Client: What is the target?

Consultant: It is the citrate lyase acyl carrier protein from Bacillota, or possibly one domain of it. The binder, a nanobody, sits against helical residues and neighbouring loops. All structures and outcomes here are computed predictions, with no experimental check.

Client: These are the sequences, each numbered sequentially along its chain rather than by an antibody scheme.

Target: MKILNTAVAGTLESSDVYVKVEPSDTLEISIESVVYNQFAEEIRASVESVLNELGVESGKISINDKGAIDCVIQARVETAIKRAGGNH

Starting nanobody: QVQLQESGGGLVQAGGSLRLSCAASGNISSKNPFGWYRQAPGKEREFVAAISSKGDAAYADSVKGRFTISRDNAKNTVYLQMNSLKPEDTAVYYCASMTSGYWGQGTQVTVSS

Predicted starting complex, target first:
Amino acid sequence: MKILNTAVAGTLESSDVYVKVEPSDTLEISIESVVYNQFAEEIRASVESVLNELGVESGKISINDKGAIDCVIQARVETAIKRAGGNH
Amino acid sequence: QVQLQESGGGLVQAGGSLRLSCAASGNISSKNPFGWYRQAPGKEREFVAAISSKGDAAYADSVKGRFTISRDNAKNTVYLQMNSLKPEDTAVYYCASMTSGYWGQGTQVTVSS
Repeated sequence: MKILNTAVAGTLESSDVYVKVEPSDTLEISIESVVYNQFAEEIRASVESVLNELGVESGKISINDKGAIDCVIQARVETAIKRAGGNH
Repeated sequence: QVQLQESGGGLVQAGGSLRLSCAASGNISSKNPFGWYRQAPGKEREFVAAISSKGDAAYADSVKGRFTISRDNAKNTVYLQMNSLKPEDTAVYYCASMTSGYWGQGTQVTVSS
């Protein structure tokens, strides 16, 4: 899949994650989290797992995590990417 | 079958303490990352604390300095020590295996003023 438009998913509420994706010629993953110092590697791996499964090779993916469990992070990333893939 | 079971909730006066336990069974190991979450009546569920696979703890600002997350891998159990409790801490508390996505059924904590 390709990131063709800017799209968002999730919220900034506690236990959720806010995900923004934007078109870019490079692949950039930016992570903010209330648990960053303890979980940054795991959060990055969860995001990368979704990108690999969806075949996303470029884009700017911005994560603002408020303590979400891994499956919520993955769900919000997938939703944002699907929303960014065009008018369906 | 895989289950997480919380215990240790109850009624306590403001300023008091409680220790919550989360017993893991089945394929769930307390060595995996775990989180404590809470939900008060009429509110959205919120993050309270998490412990990483390496044992590093993180806390929501509202509980930092008052709550401590820990674990005992020999008992396959995760704990939440809650000190200096406030009426605002009244909620159902849930533990979750953050990588597996499993949740306990919750334990009620009620803090009277």

How do they meet?

Consultant: The nanobody's framework lies against target loops around Ser14, Ser15, Val34, Val35, Gly67 and Ile69. Its CDR loops reach the target's Val35 and Ile69 and the helical Gln38, Phe39 and Asp70.

Client: Each substitution goes into the running best nanobody, initially the starting one. What does Ala58Gly in CDR2 do?

Consultant: Ala58 rests against the target's Val35 and Gln38. The design comes out ahead in the prediction and becomes the running best. Gly58 only grazes those residues, so removing the methyl group may let the backbone settle more comfortably.

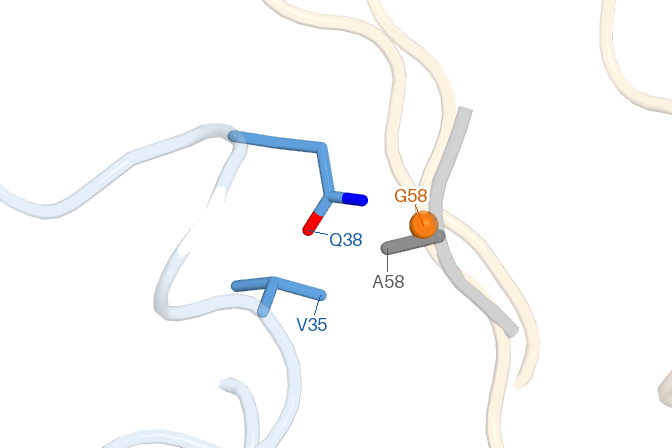
Ala58Gly beside target Val35 and Gln38, with the old side chain gray, the new one orange and target residues blue. Each close-up shows one of several predicted models, with close polar atoms joined by dashes; the text follows the consensus of the predictions, so the two can differ.

Client: And Tyr59Met, next along CDR2?

Consultant: Tyr59 just brushes the target's Val34 and Val35. The prediction is essentially unchanged, so the running best keeps tyrosine. Met59 makes no lasting target contact, suggesting that this side chain contributes little.

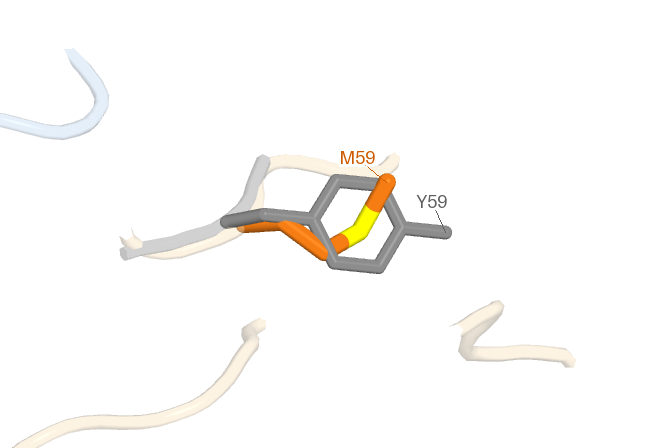
Tyr59Met, with no target residue near enough to draw.

Client: What about Ala50Val?

Consultant: Ala50, in CDR2, lies against the target's Phe39. Valine gives a poorer predicted binder. It reaches target Val35 as well as Phe39, but its branched side chain probably crowds a space that alanine already fills.

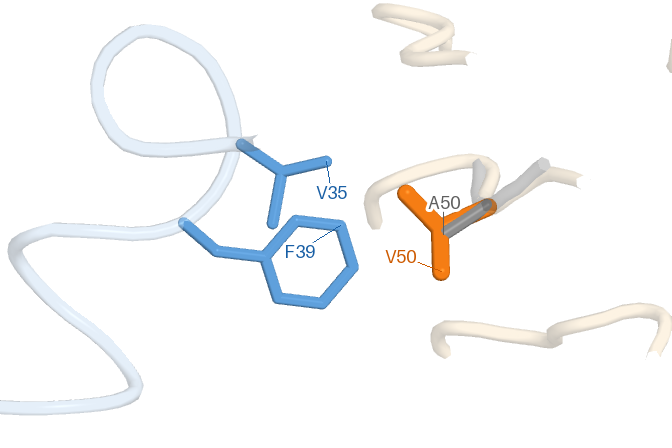
Ala50Val with target Val35 and Phe39.

Client: How does Ser52Tyr fare?

Consultant: Ser52, also in CDR2, sits against the target's Phe39. This design falls far behind in the prediction. Tyr52 still meets Phe39, but the binder's Pro33 and Met98 lose their contacts with that ring, and the running best's salt bridge from binder Lys54 to target Glu41 disappears. The bulky side chain seems to push its neighbours off the helix.

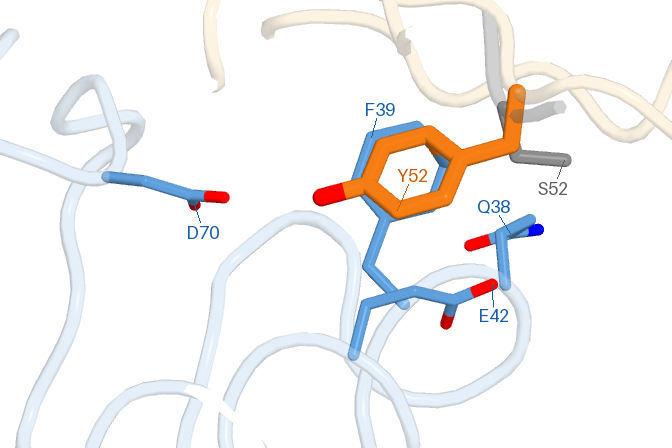
Ser52Tyr with target Gln38, Phe39, Glu42 and Asp70.

Client: What happens with Gly58Gln?

Consultant: Gly58 is in only faint contact with the target's Val35 and Gln38. The result is a much poorer predicted binder. Gln58 presses against both and hydrogen bonds to Gln38, but the backbone of binder Ala57 loses its own hydrogen bond to Gln38. The new side chain may keep the backbone from approaching closely.

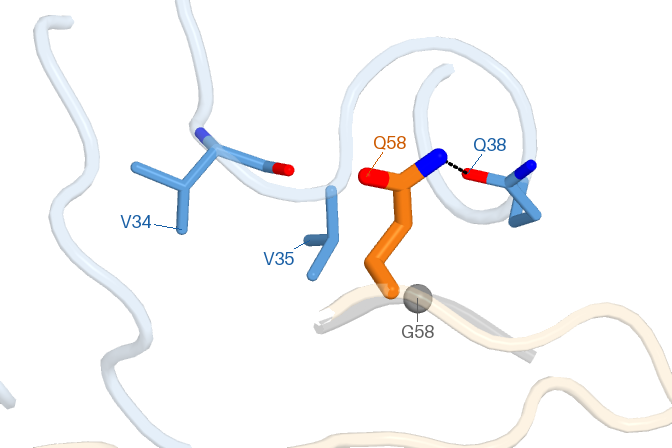
Gly58Gln with target Val34, Val35 and Gln38.

Client: And Ser52Met?

Consultant: It replaces the serine lying against target Phe39, and comes out far behind in the prediction. No reliable bound arrangement emerges, so there are no contacts to interpret. Methionine may be too long despite its flexibility.

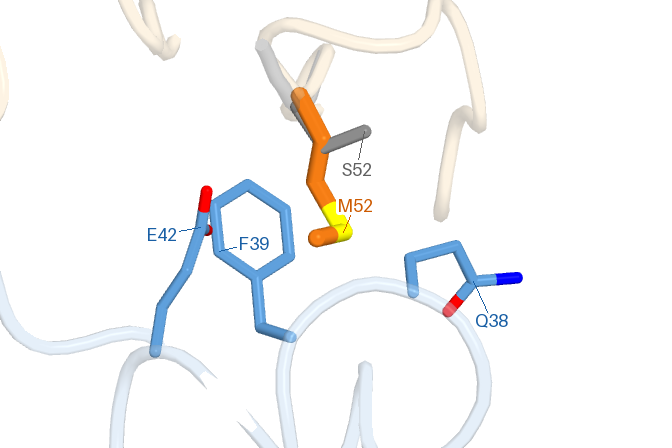
Ser52Met laid onto the earlier design's pose, with target Gln38, Phe39 and Glu42.

Client: What does Gly58Phe give?

Consultant: Here a ring replaces the glycine that skims the target's Val35 and Gln38. It is a far poorer predicted binder, and its placement on the target is uncertain. Lack of room is a plausible cause.

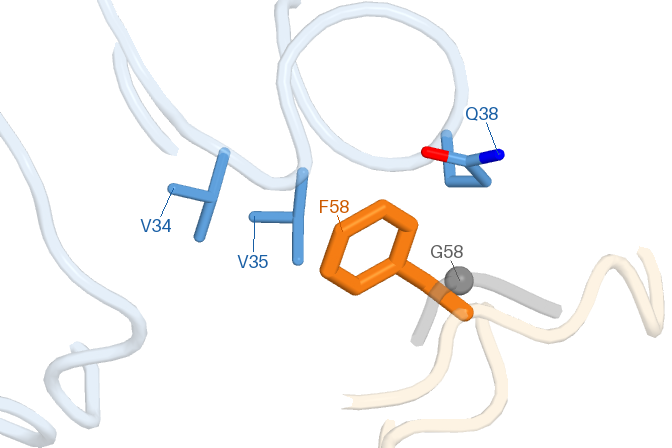
Gly58Phe with target Val34, Val35 and Gln38.

Client: What about Gly58Val?

Consultant: The same light touch on target Val35 and Gln38 is at stake. Valine comes out behind in the prediction. It packs against both, while binder Phe47 loses contact with target Val34 and the Ala57 backbone loses its hydrogen bond to Gln38. As with glutamine, contact gained here appears to cost contact nearby.

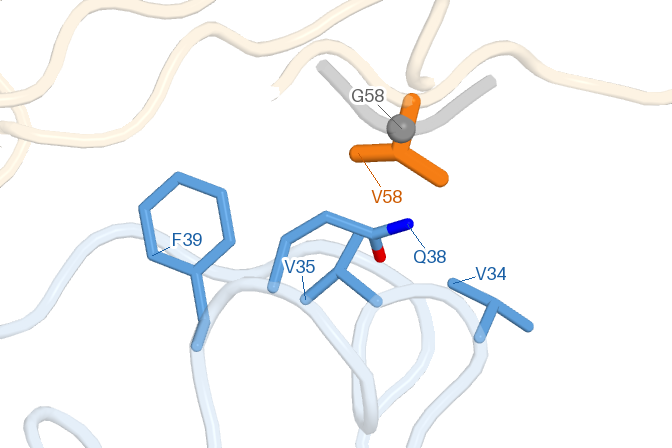
Gly58Val with target Val34, Val35, Gln38 and Phe39.

Client: How does Ser52Leu do?

Consultant: With leucine replacing the serine beside target Phe39, the design drops far behind in the prediction. It has no dependable docked position. Leucine often pairs well with an aromatic ring, but it probably cannot fit here.

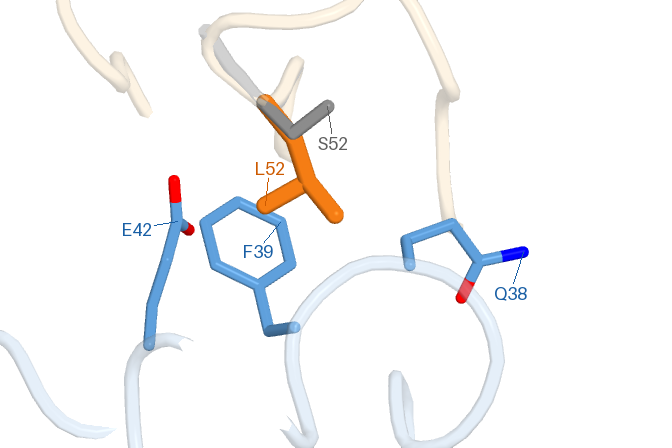
Ser52Leu laid onto the earlier design's pose, with target Gln38, Phe39 and Glu42.

Client: And Lys54Met in CDR2?

Consultant: Lys54 forms the salt bridge with the target's Glu41. Methionine makes a much poorer predicted binder and holds no steady contact with the target. It has a similar reach but is neutral, which points to the positive charge as the useful feature.

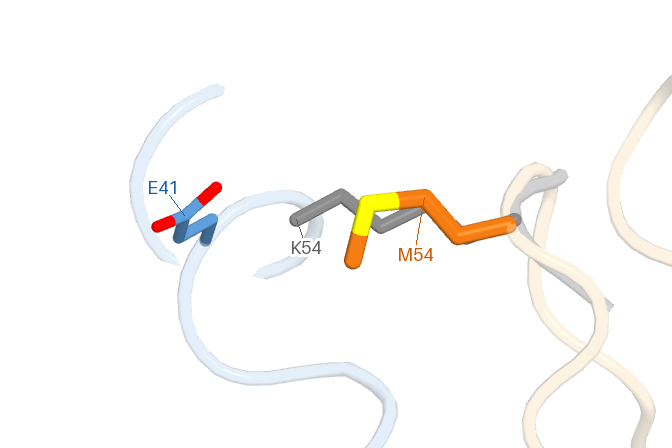
Lys54Met with target Glu41.

Client: What about its neighbour, with Ser53Phe?

Consultant: Ser53 lightly touches the target's Glu42. The prediction puts this design far behind. Phe53 finds no stable partner, and the bridge from binder Lys54 to target Glu41 is lost. A large nonpolar ring likely suits this acidic patch badly and may shift the loop.

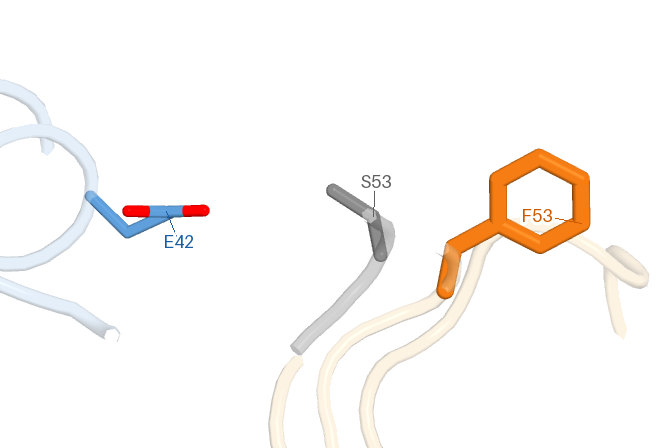
Ser53Phe with target Glu42.

Client: What happens with Ser52His?

Consultant: Again the residue replaced is the serine against target Phe39. This is a far poorer predicted binder. His52 contacts Phe39 and Glu42 and hydrogen bonds to the latter, yet binder Lys54 loses its salt bridge and Met98 comes away from Phe39. The added hydrogen bond apparently cannot offset the bulk.

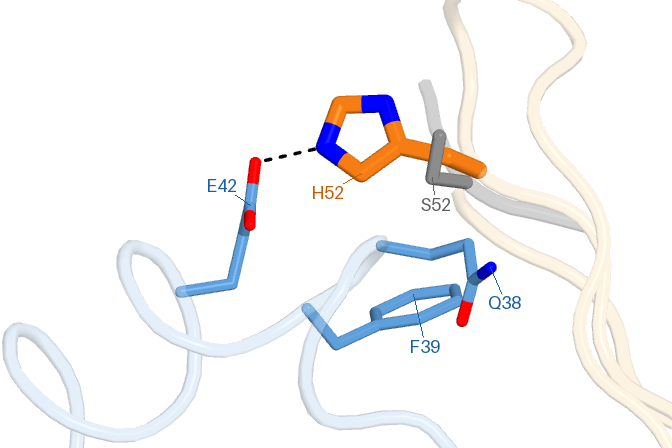
Ser52His with target Gln38, Phe39 and Glu42.

Client: And Ser52Val?

Consultant: This swaps the serine at target Phe39 for a compact, branched residue. It lands far behind in the prediction, with no trustworthy binding geometry. Even a modest increase in size may be too much, though losing the hydroxyl could also matter.

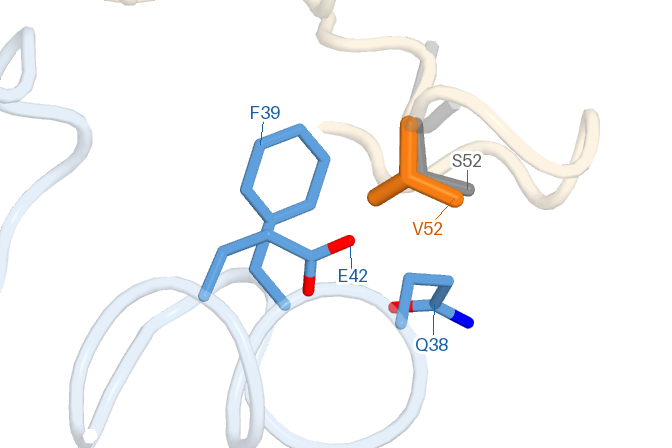
Ser52Val with target Gln38, Phe39 and Glu42.

Client: How does Asp56Tyr fare?

Consultant: Asp56, in CDR2, leans on the target's Gln38. The tyrosine design is a poorer predicted binder. Tyr56 also leans on Gln38, so the contacts do not explain the difference.

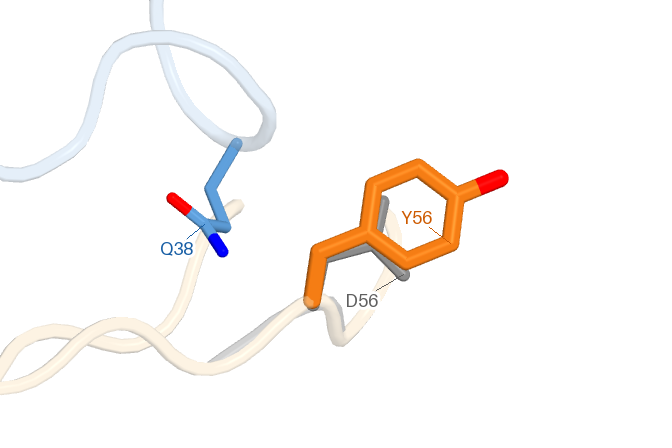
Asp56Tyr with target Gln38.

Client: What does Ala57Gly do?

Consultant: Ala57, in CDR2, hydrogen bonds to the target's Gln38 through its backbone. Glycine comes out ahead in the prediction, and joins Gly58 in the running best. The hydrogen bond remains and no new contact accounts for the gain. Glycine's wider range of backbone angles may ease this stretch into place.

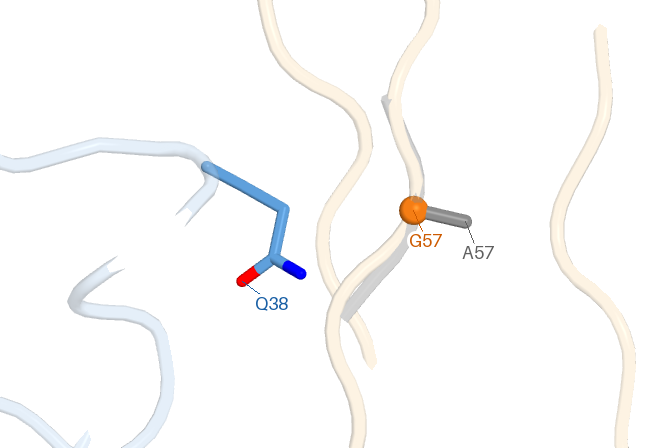
Ala57Gly with target Gln38.

Client: And Gly57Tyr?

Consultant: Gly57 carries that backbone hydrogen bond to target Gln38. Tyrosine leaves the design far behind in the prediction. The bond survives, so the cause is not evident from the contacts, but a preference for backbone freedom would fit glycine, alanine and tyrosine alike.

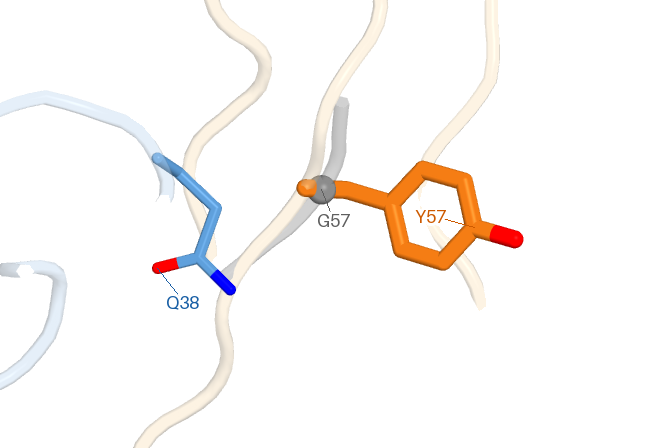
Gly57Tyr with target Gln38.

Client: What about Met98Trp in CDR3?

Consultant: Met98 packs against the target's Phe39 and Ile69, and its backbone hydrogen bonds to that of Asp70. This design is a better predicted binder and becomes the running best. Trp98 keeps those interactions, adds packing against target Glu42 and Asp70, and hydrogen bonds to the backbone of Ala68. The broad indole probably fills available space while its NH supplies a polar anchor.

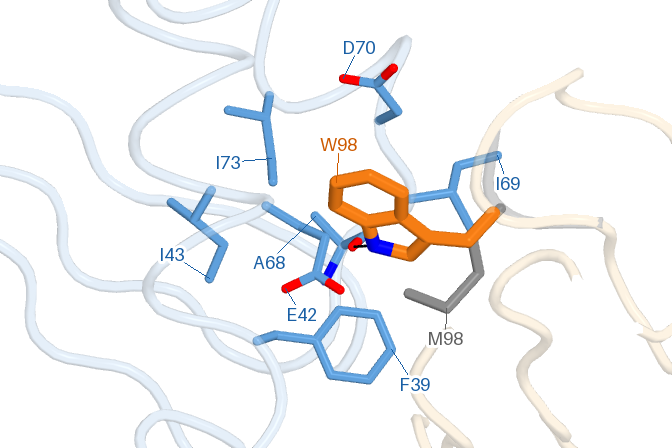
Met98Trp with target Phe39, Glu42, Ile43, Ala68, Ile69, Asp70 and Ile73.

Client: How does Ser52Gly do?

Consultant: In the running best, Ser52 sits against both Gln38 and Phe39 of the target. Glycine comes out behind in the prediction. It scarcely reaches either, and binder Lys54 loses its bridge to Glu41. Serine seems large enough to make contact and support the loop, yet small enough to avoid crowding.

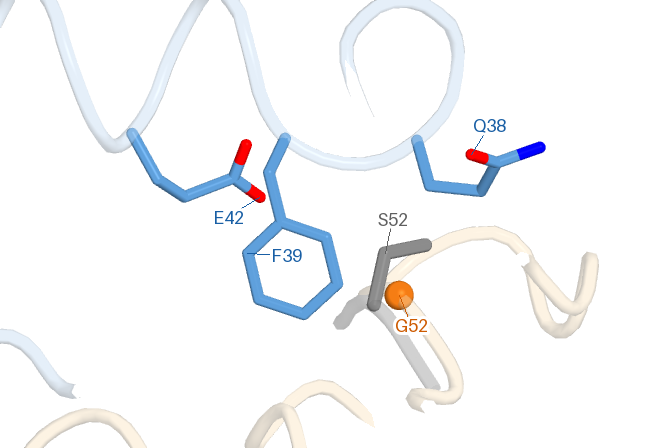
Ser52Gly with target Gln38, Phe39 and Glu42.

Client: Which design is best overall?

Consultant: The one carrying Ala57Gly, Ala58Gly and Met98Trp. It is a far better predicted binder than the starting nanobody, and its interface is modelled with confidence.

Final nanobody: QVQLQESGGGLVQAGGSLRLSCAASGNISSKNPFGWYRQAPGKEREFVAAISSKGDGGYADSVKGRFTISRDNAKNTVYLQMNSLKPEDTAVYYCASWTSGYWGQGTQVTVSS

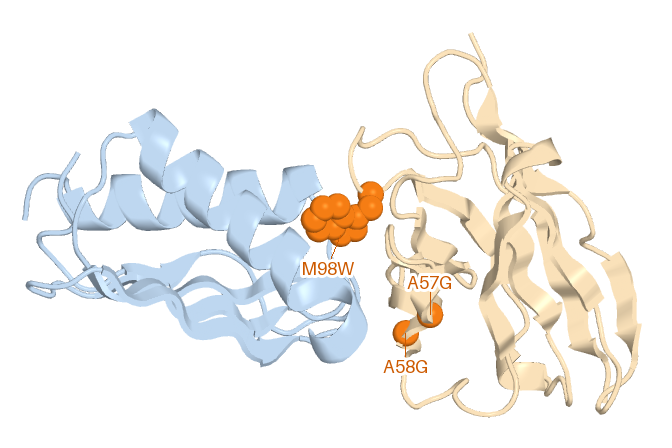
The whole final complex, with the target pale blue, the binder pale orange and side chains that differ from the start as orange spheres.

Client: So what does this target want from a binder?

Consultant: The predictions favor a close fit around the target's Phe39, made by binder Pro33, Ala50, Ser52 and Trp98. Position 98 takes a large aromatic side chain that can donate a hydrogen bond, whereas 50 favors alanine over valine, and 52 favors serine over every alternative tried. Beside target Val35 and Gln38, glycines at 57 and 58 do best, with the backbone of 57 bonding to Gln38 and Asp56 preferred to tyrosine. The acidic patch favors a positive Lys54 for Glu41 and a small polar Ser53, which hydrogen bonds to Glu42 in the final design.

The binder's framework residues Tyr37, Arg45, Phe47 and Trp103 hold the target loops, though none is varied here. The main things to avoid are removing the charge at 54 and adding bulk at 50, 52, 53 or 56 to 58, where even a new contact or hydrogen bond can come with a poorer predicted binder.